The target is a YchJ-like middle NTF2-like domain-containing protein from Legionellales, possibly a single domain of it.

Target sequence: MMCPCCSSKTYDACCKSYLDGKQIPPTAEALMRSRYTAYSLANINYIADTMKEQALEGFDSKDAKAWAEQVQWQKLDVLNSHEQEDRATVEFRAYYVYNGKLQVMQENSVFRRILGRWYYIGTA

Starting minibinder, 85 residues: MKKEKEKYKKIIKKNIEMLEKFGTKPMVMMYKFFFQKLEEKIDKNELEGIEEELKKLKEKVKKYLIKIVKMNGKYEYLYEVEKLD

All structures here, and every call on whether a change strengthens, weakens or preserves binding, are computed rather than measured.

The binder docks mainly through helices 2 and 3. On helix 2, M29 and F33 lie against an aromatic patch that includes target W67, Y96 and Y98, while M27 meets target G58 and F59. On helix 3, Y64, K67, I68, M71 and N72 gather around target Q54 and E57.

## Mutant 1: Y64→A, I68→T

For the mutant with Y64→A and I68→T, binding is predicted to deteriorate. Both original helix 3 residues rest on target E57, and I68 also on target Q54. The smaller pair gives no reliable pose, perhaps because too much packing surface disappears.

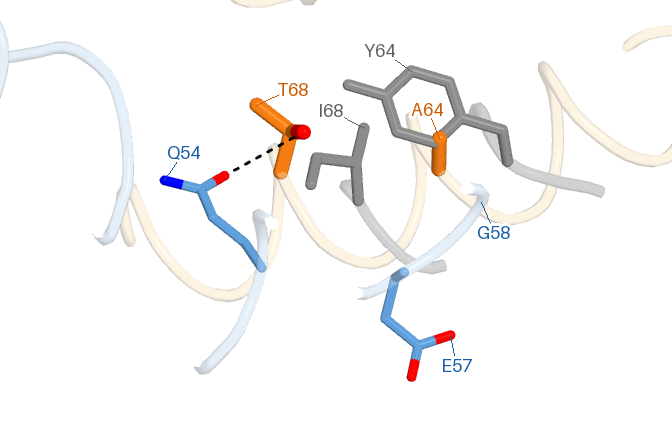
Y64→A and I68→T beside target Q54, E57 and G58, with old side chains gray, new ones orange and target residues blue. The close-ups each come from a single predicted structure, whose polar contacts are dashed; the description keeps to bonds found in a majority of the models.

## Mutant 2: N72→Y

Under N72→Y, predicted affinity hardly moves. This helix 3 position trades a hydrogen bond to target Q54 for packing there and a bond to the target's T123 backbone. The exchange seems even, and the starting design stays.

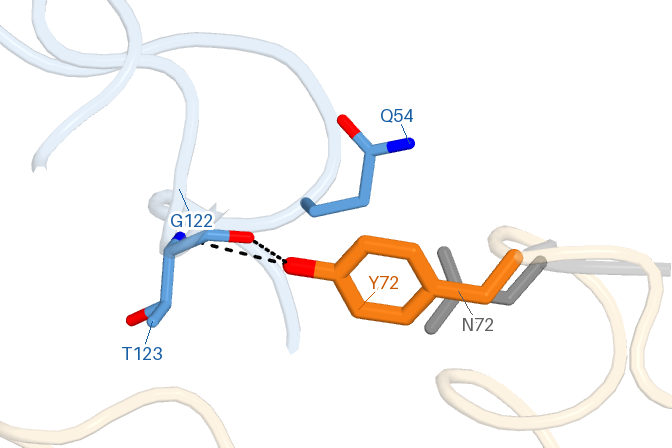
N72→Y beside target Q54, G122 and T123.

## Mutant 3: Y64→L

Y64→L is evaluated next, and the modelled binder is about as tight as the starting design. Leucine only grazes target E57 and G58, but binder Y31 gains a hydrogen bond to target D63, which may compensate. The change is not kept.

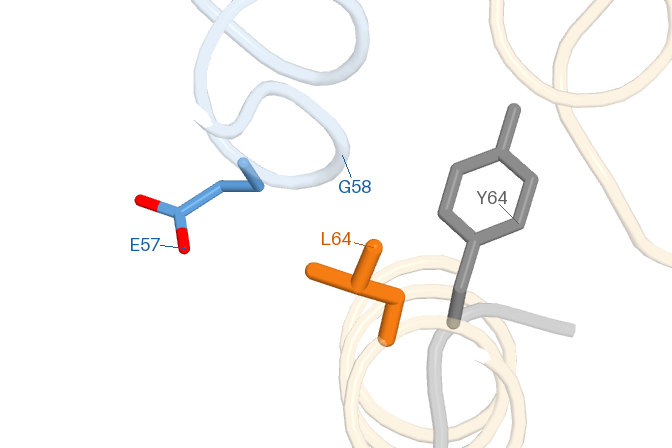
Y64→L beside target E57 and G58.

## Mutant 4: M27→A, N72→Y

If M27→A and N72→Y are built in, the target is expected to find a looser partner. No dependable pose emerges. Since N72→Y alone is neutral, the likely cause is losing methionine's packing against the target's G58–F59 loop.

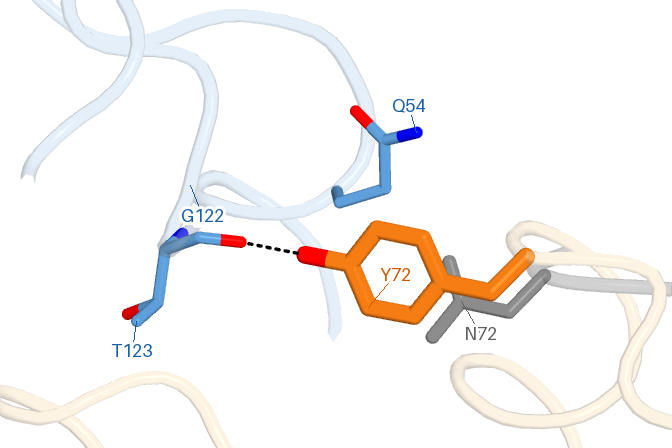
N72→Y with target Q54, G122 and T123.

## Mutant 5: M27→S, F33→Y

The mutant with M27→S and F33→Y is predicted to bind less avidly than the starting design, and its placement is uncertain. Serine shortens the side chain covering target F59, while tyrosine adds a hydroxyl near target W67, Q70 and Y98. Either could be responsible.

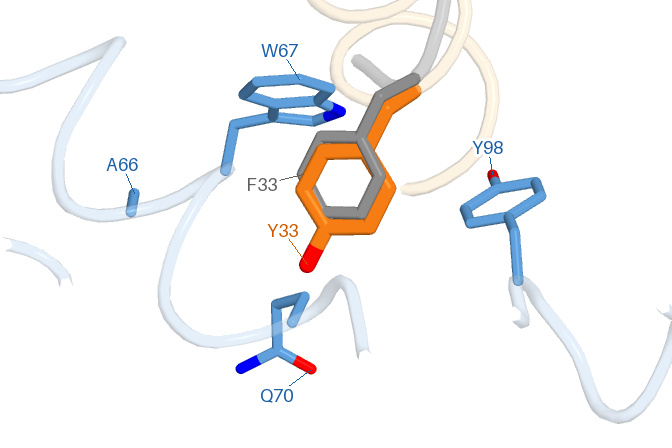
F33→Y among target A66, W67, Q70 and Y98.

## Mutant 6: M30→Q, E40→D

Predicted affinity after M30→Q and E40→D: improved. On helix 2, Q30 keeps methionine's contacts with target A64 and W67 but leaves target D63, and the shorter D40 retains the hydrogen bond to target N99. The binder's K25 backbone gains a bond to target E107. Glutamine may suit this partly polar surface, though neither change is isolated. Both carry forward.

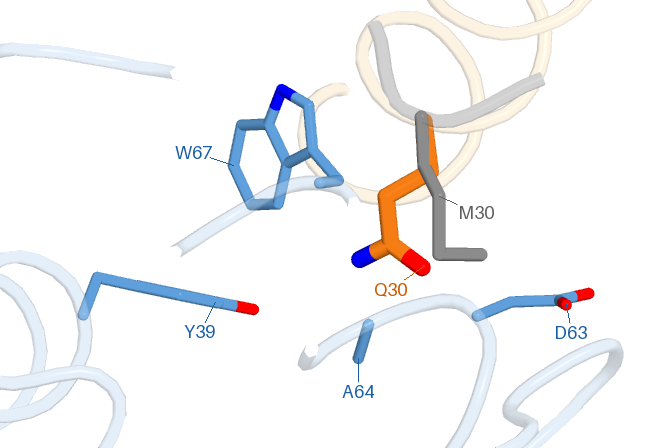
M30→Q near target Y39, D63, A64 and W67.

## Mutant 7: M29→F, F33→R

With M29→F and F33→R, modelled binding deteriorates sharply. Both original residues lie against target W67 and neighbouring rings, and the mutant has no trustworthy pose. A rigid ring might crowd this patch, or arginine's charge might be poorly accommodated.

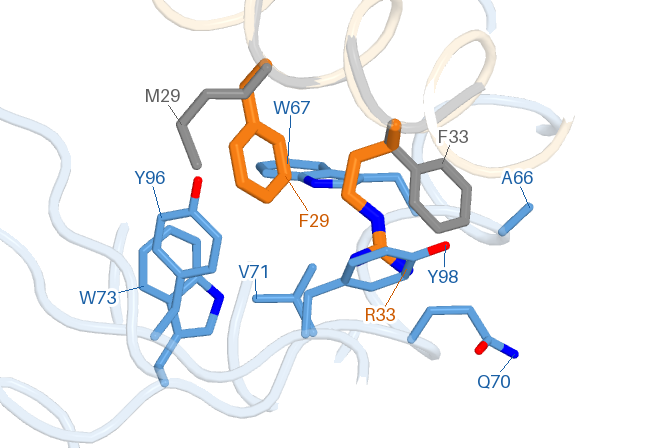
M29→F and F33→R laid onto the earlier design's pose, near target W67, W73, Y96 and Y98.

## Mutant 8: F34→Y, Y64→K

Under F34→Y and Y64→K, computed affinity falls steeply. On helix 2, Y34 still touches target D63 and adds hydrogen bonds to the target backbone at D63 and W67. K64 keeps target G58 but loses target E57. The new bonds apparently fail to offset the losses, which include the binder's K25 bond to target E107.

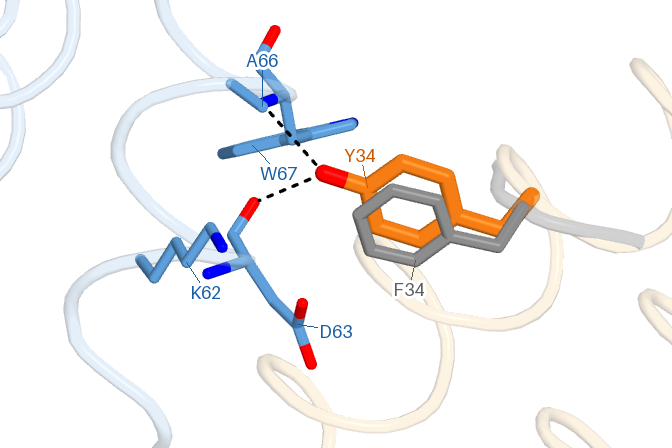
F34→Y beside target K62, D63, A66 and W67.

## Mutant 9: M29→L, K60→Y

Here M29→L and K60→Y are evaluated, and the predicted binder is far looser than the best design so far. It cannot be placed reliably. Tyrosine cannot make the helix 3 salt bridge to target D63, and branched leucine may fit the aromatic patch less well.

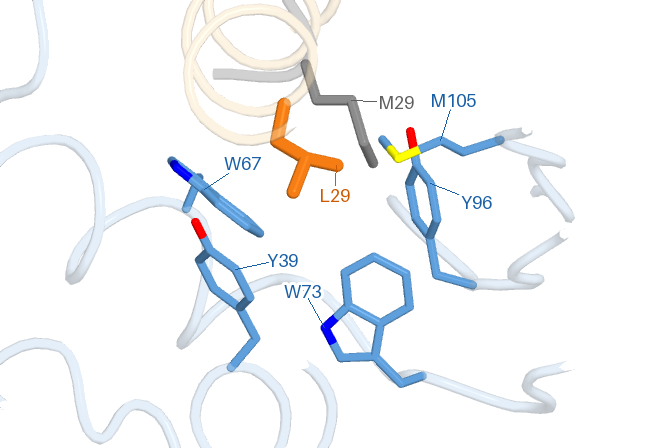
M29→L among target W67, W73, Y96 and M105.

## Mutant 10: Q36→M, Y79→E

If Q36→M and Y79→E are introduced, the target is predicted to find a tighter partner. On helix 2, M36 lies against target Y98 as glutamine does, possibly offering the ring a better nonpolar surface. Binder position 79, on helix 4, has no persistent target contact either way. Binder Q30 gains bonds to the target backbone at G58 and D60. Credit cannot be divided, and both changes carry forward.

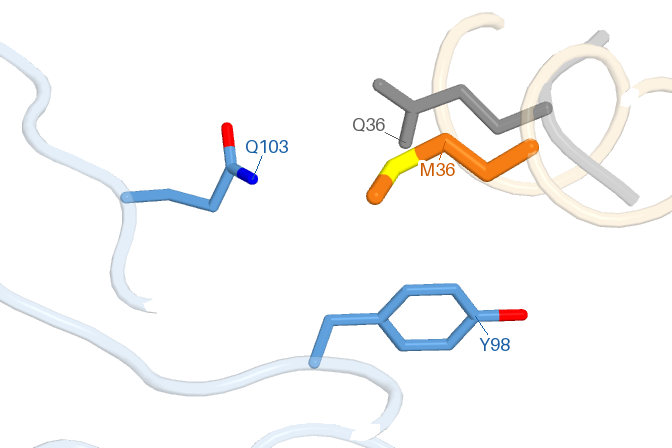
Q36→M beside target Y98 and Q103.

## Mutant 11: M29→F, N72→Q

The mutant carrying M29→F and N72→Q is expected to bind less avidly than the best design so far. F29 keeps methionine's partners and also reaches target W73, while Q72 preserves the bond to target Q54 and adds packing. These contacts do not explain the decline.

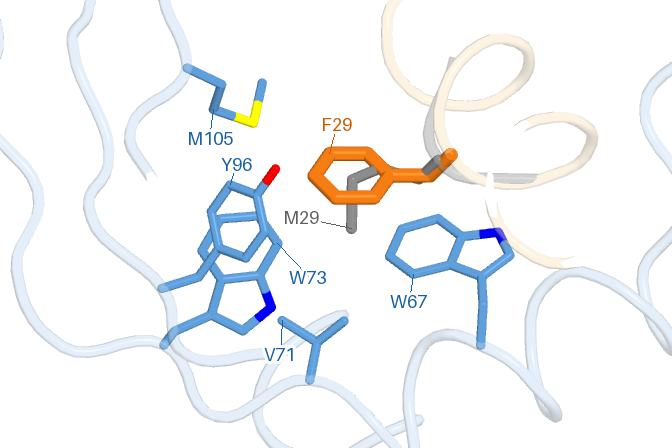
M29→F among target W67, W73, Y96 and M105.

## Mutant 12: F34→R, Y64→K

Modelled affinity after F34→R and Y64→K: reduced. R34 adds a salt bridge to target D63, and K64 replaces packing against target E57 with a bond to its backbone. Binder P26 and M27 both lose target F59, which may outweigh the polar gains.

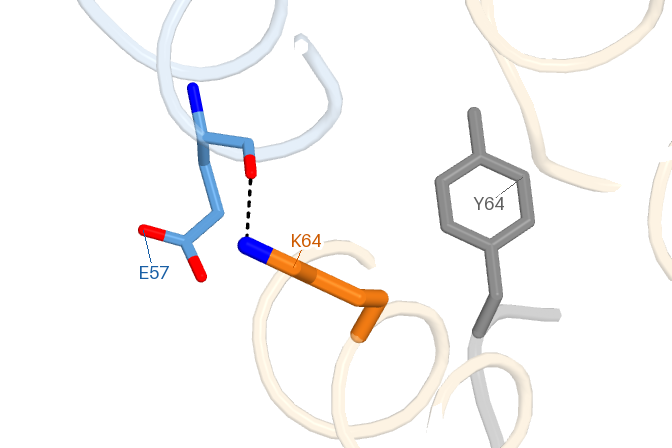
Y64→K beside target E57.

## Mutant 13: E4→K, T24→V

With E4→K and T24→V, predicted binding persists about unchanged. Binder position 4, on helix 1, makes no lasting target contact. In the loop, valine keeps threonine's contact with target G122 and adds target Q54, A55 and Y120, without evident benefit. Neither change is kept.

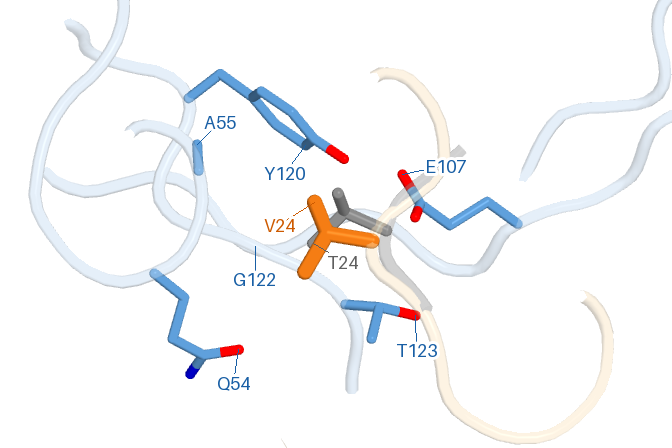
T24→V near target Q54, A55, Y120 and G122.

## Mutant 14: P26→H, K67→P

Under P26→H and K67→P, predicted affinity drops a long way. Early in helix 2, H26 gives up target F59 for target M51 and A55. P67 loses the salt bridge to target E57, and proline, lacking a backbone NH, may also distort helix 3.

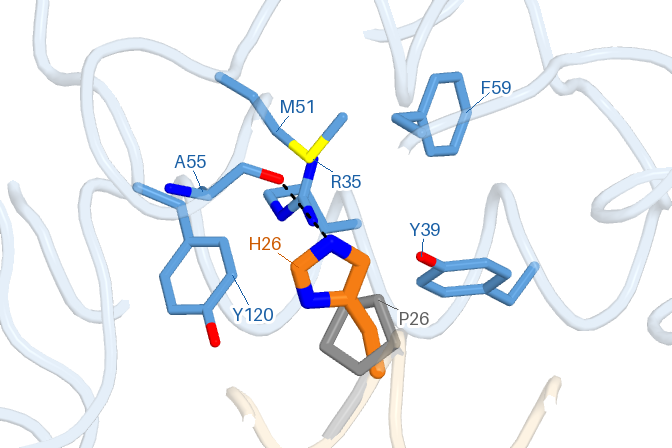
P26→H near target M51, A55, F59 and Y120.

## Mutant 15: M29→E

M29→E is evaluated alone, and the modelled binder is far tighter than the best design so far. Glutamate preserves the packing against target W67, Y96 and M105 and adds a hydrogen bond to target Y96. A slim, flexible chain with a polar tip plausibly satisfies both the rings and the tyrosine hydroxyl. Nearby, binder Q30 exchanges its bonds to the target backbone for contact with target A64 and W67. The change carries forward.

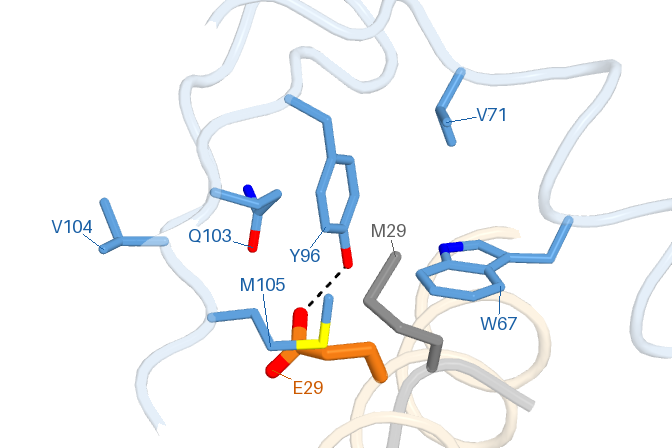
M29→E among target W67, Y96, Q103 and M105.

## Mutant 16: K32→V, Y64→L

If K32→V and Y64→L are added, the target is expected to find a much looser partner. On helix 2, valine loses lysine's faint contact with target Q103, while L64 leaves target E57 and only brushes target G58. The binder shifts position. Y64→L is neutral in the starting design, but that tolerance may not extend here.

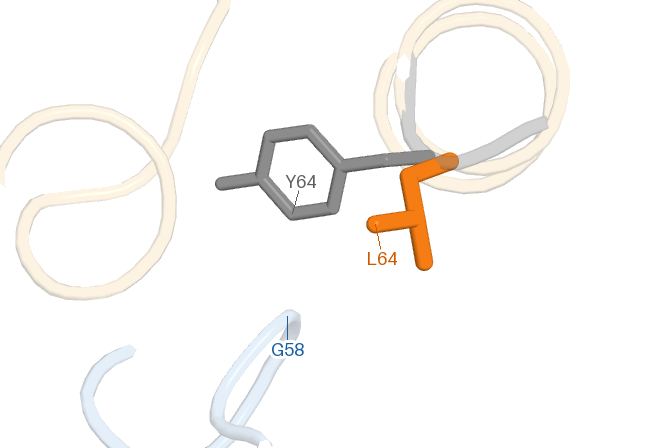
Y64→L beside target G58, with the old binder laid onto the new pose.

## Mutant 17: E29→W, D40→L

The mutant with E29→W and D40→L is predicted to bind far less avidly than the best design so far. No convincing pose is found. The changes remove carboxylates that bond to target Y96, Y98 and N99, and tryptophan may also be too bulky.

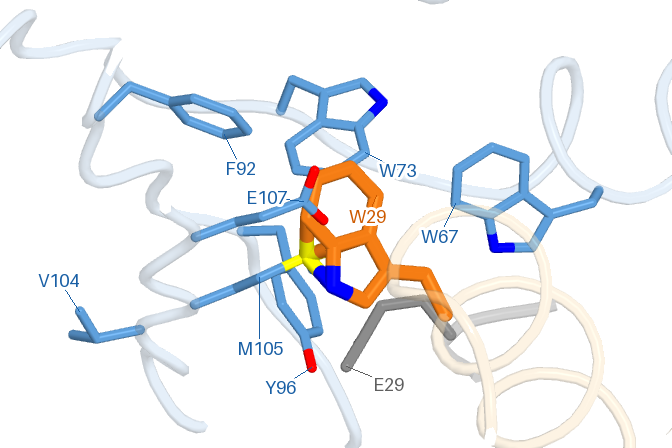
E29→W among target W67, W73, Y96 and M105.

## What the target wants

The best design overall carries M29→E, M30→Q, Q36→M, E40→D and Y79→E. It has a confidently modelled interface and is predicted to bind far better than the start.

Final sequence: MKKEKEKYKKIIKKNIEMLEKFGTKPMVEQYKFFFMKLEDKIDKNELEGIEEELKKLKEKVKKYLIKIVKMNGKYEYLEEVEKLD

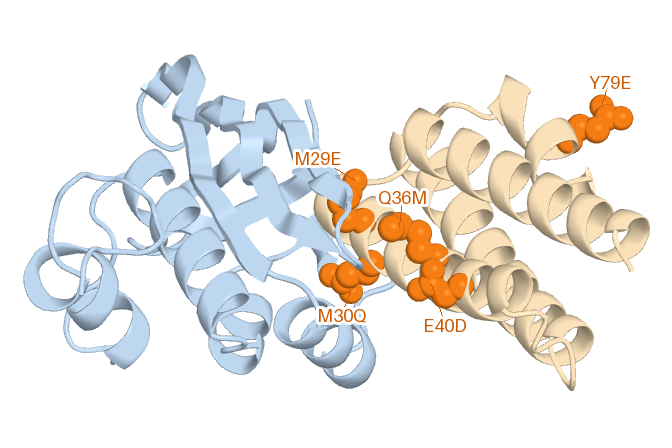
The final complex, with the target pale blue, the binder pale orange and side chains differing from the start as orange spheres.

The predictions favor a helix 2 that covers the target's aromatic patch while meeting its polar groups. The clearest preference is glutamate at binder position 29, bonding to target Y96. Around it, F33 and M36 supply nonpolar packing, Q30 rests against target W67, and D40 bonds to target Y98 and N99, although these positions are tested only in pairs. Binder M27 appears to need its length to cover target G58 and F59.

On helix 3, the predictions favor keeping K60 and K67 opposite target D60, D63 and E57, with bulky Y64 and I68 against target E57. They disfavor mutants that shrink these packing residues, put lysine at binder position 64, remove those salt bridges or place a ring at binder position 29, again on evidence from paired changes. Extra contacts alone are an unreliable guide to predicted affinity.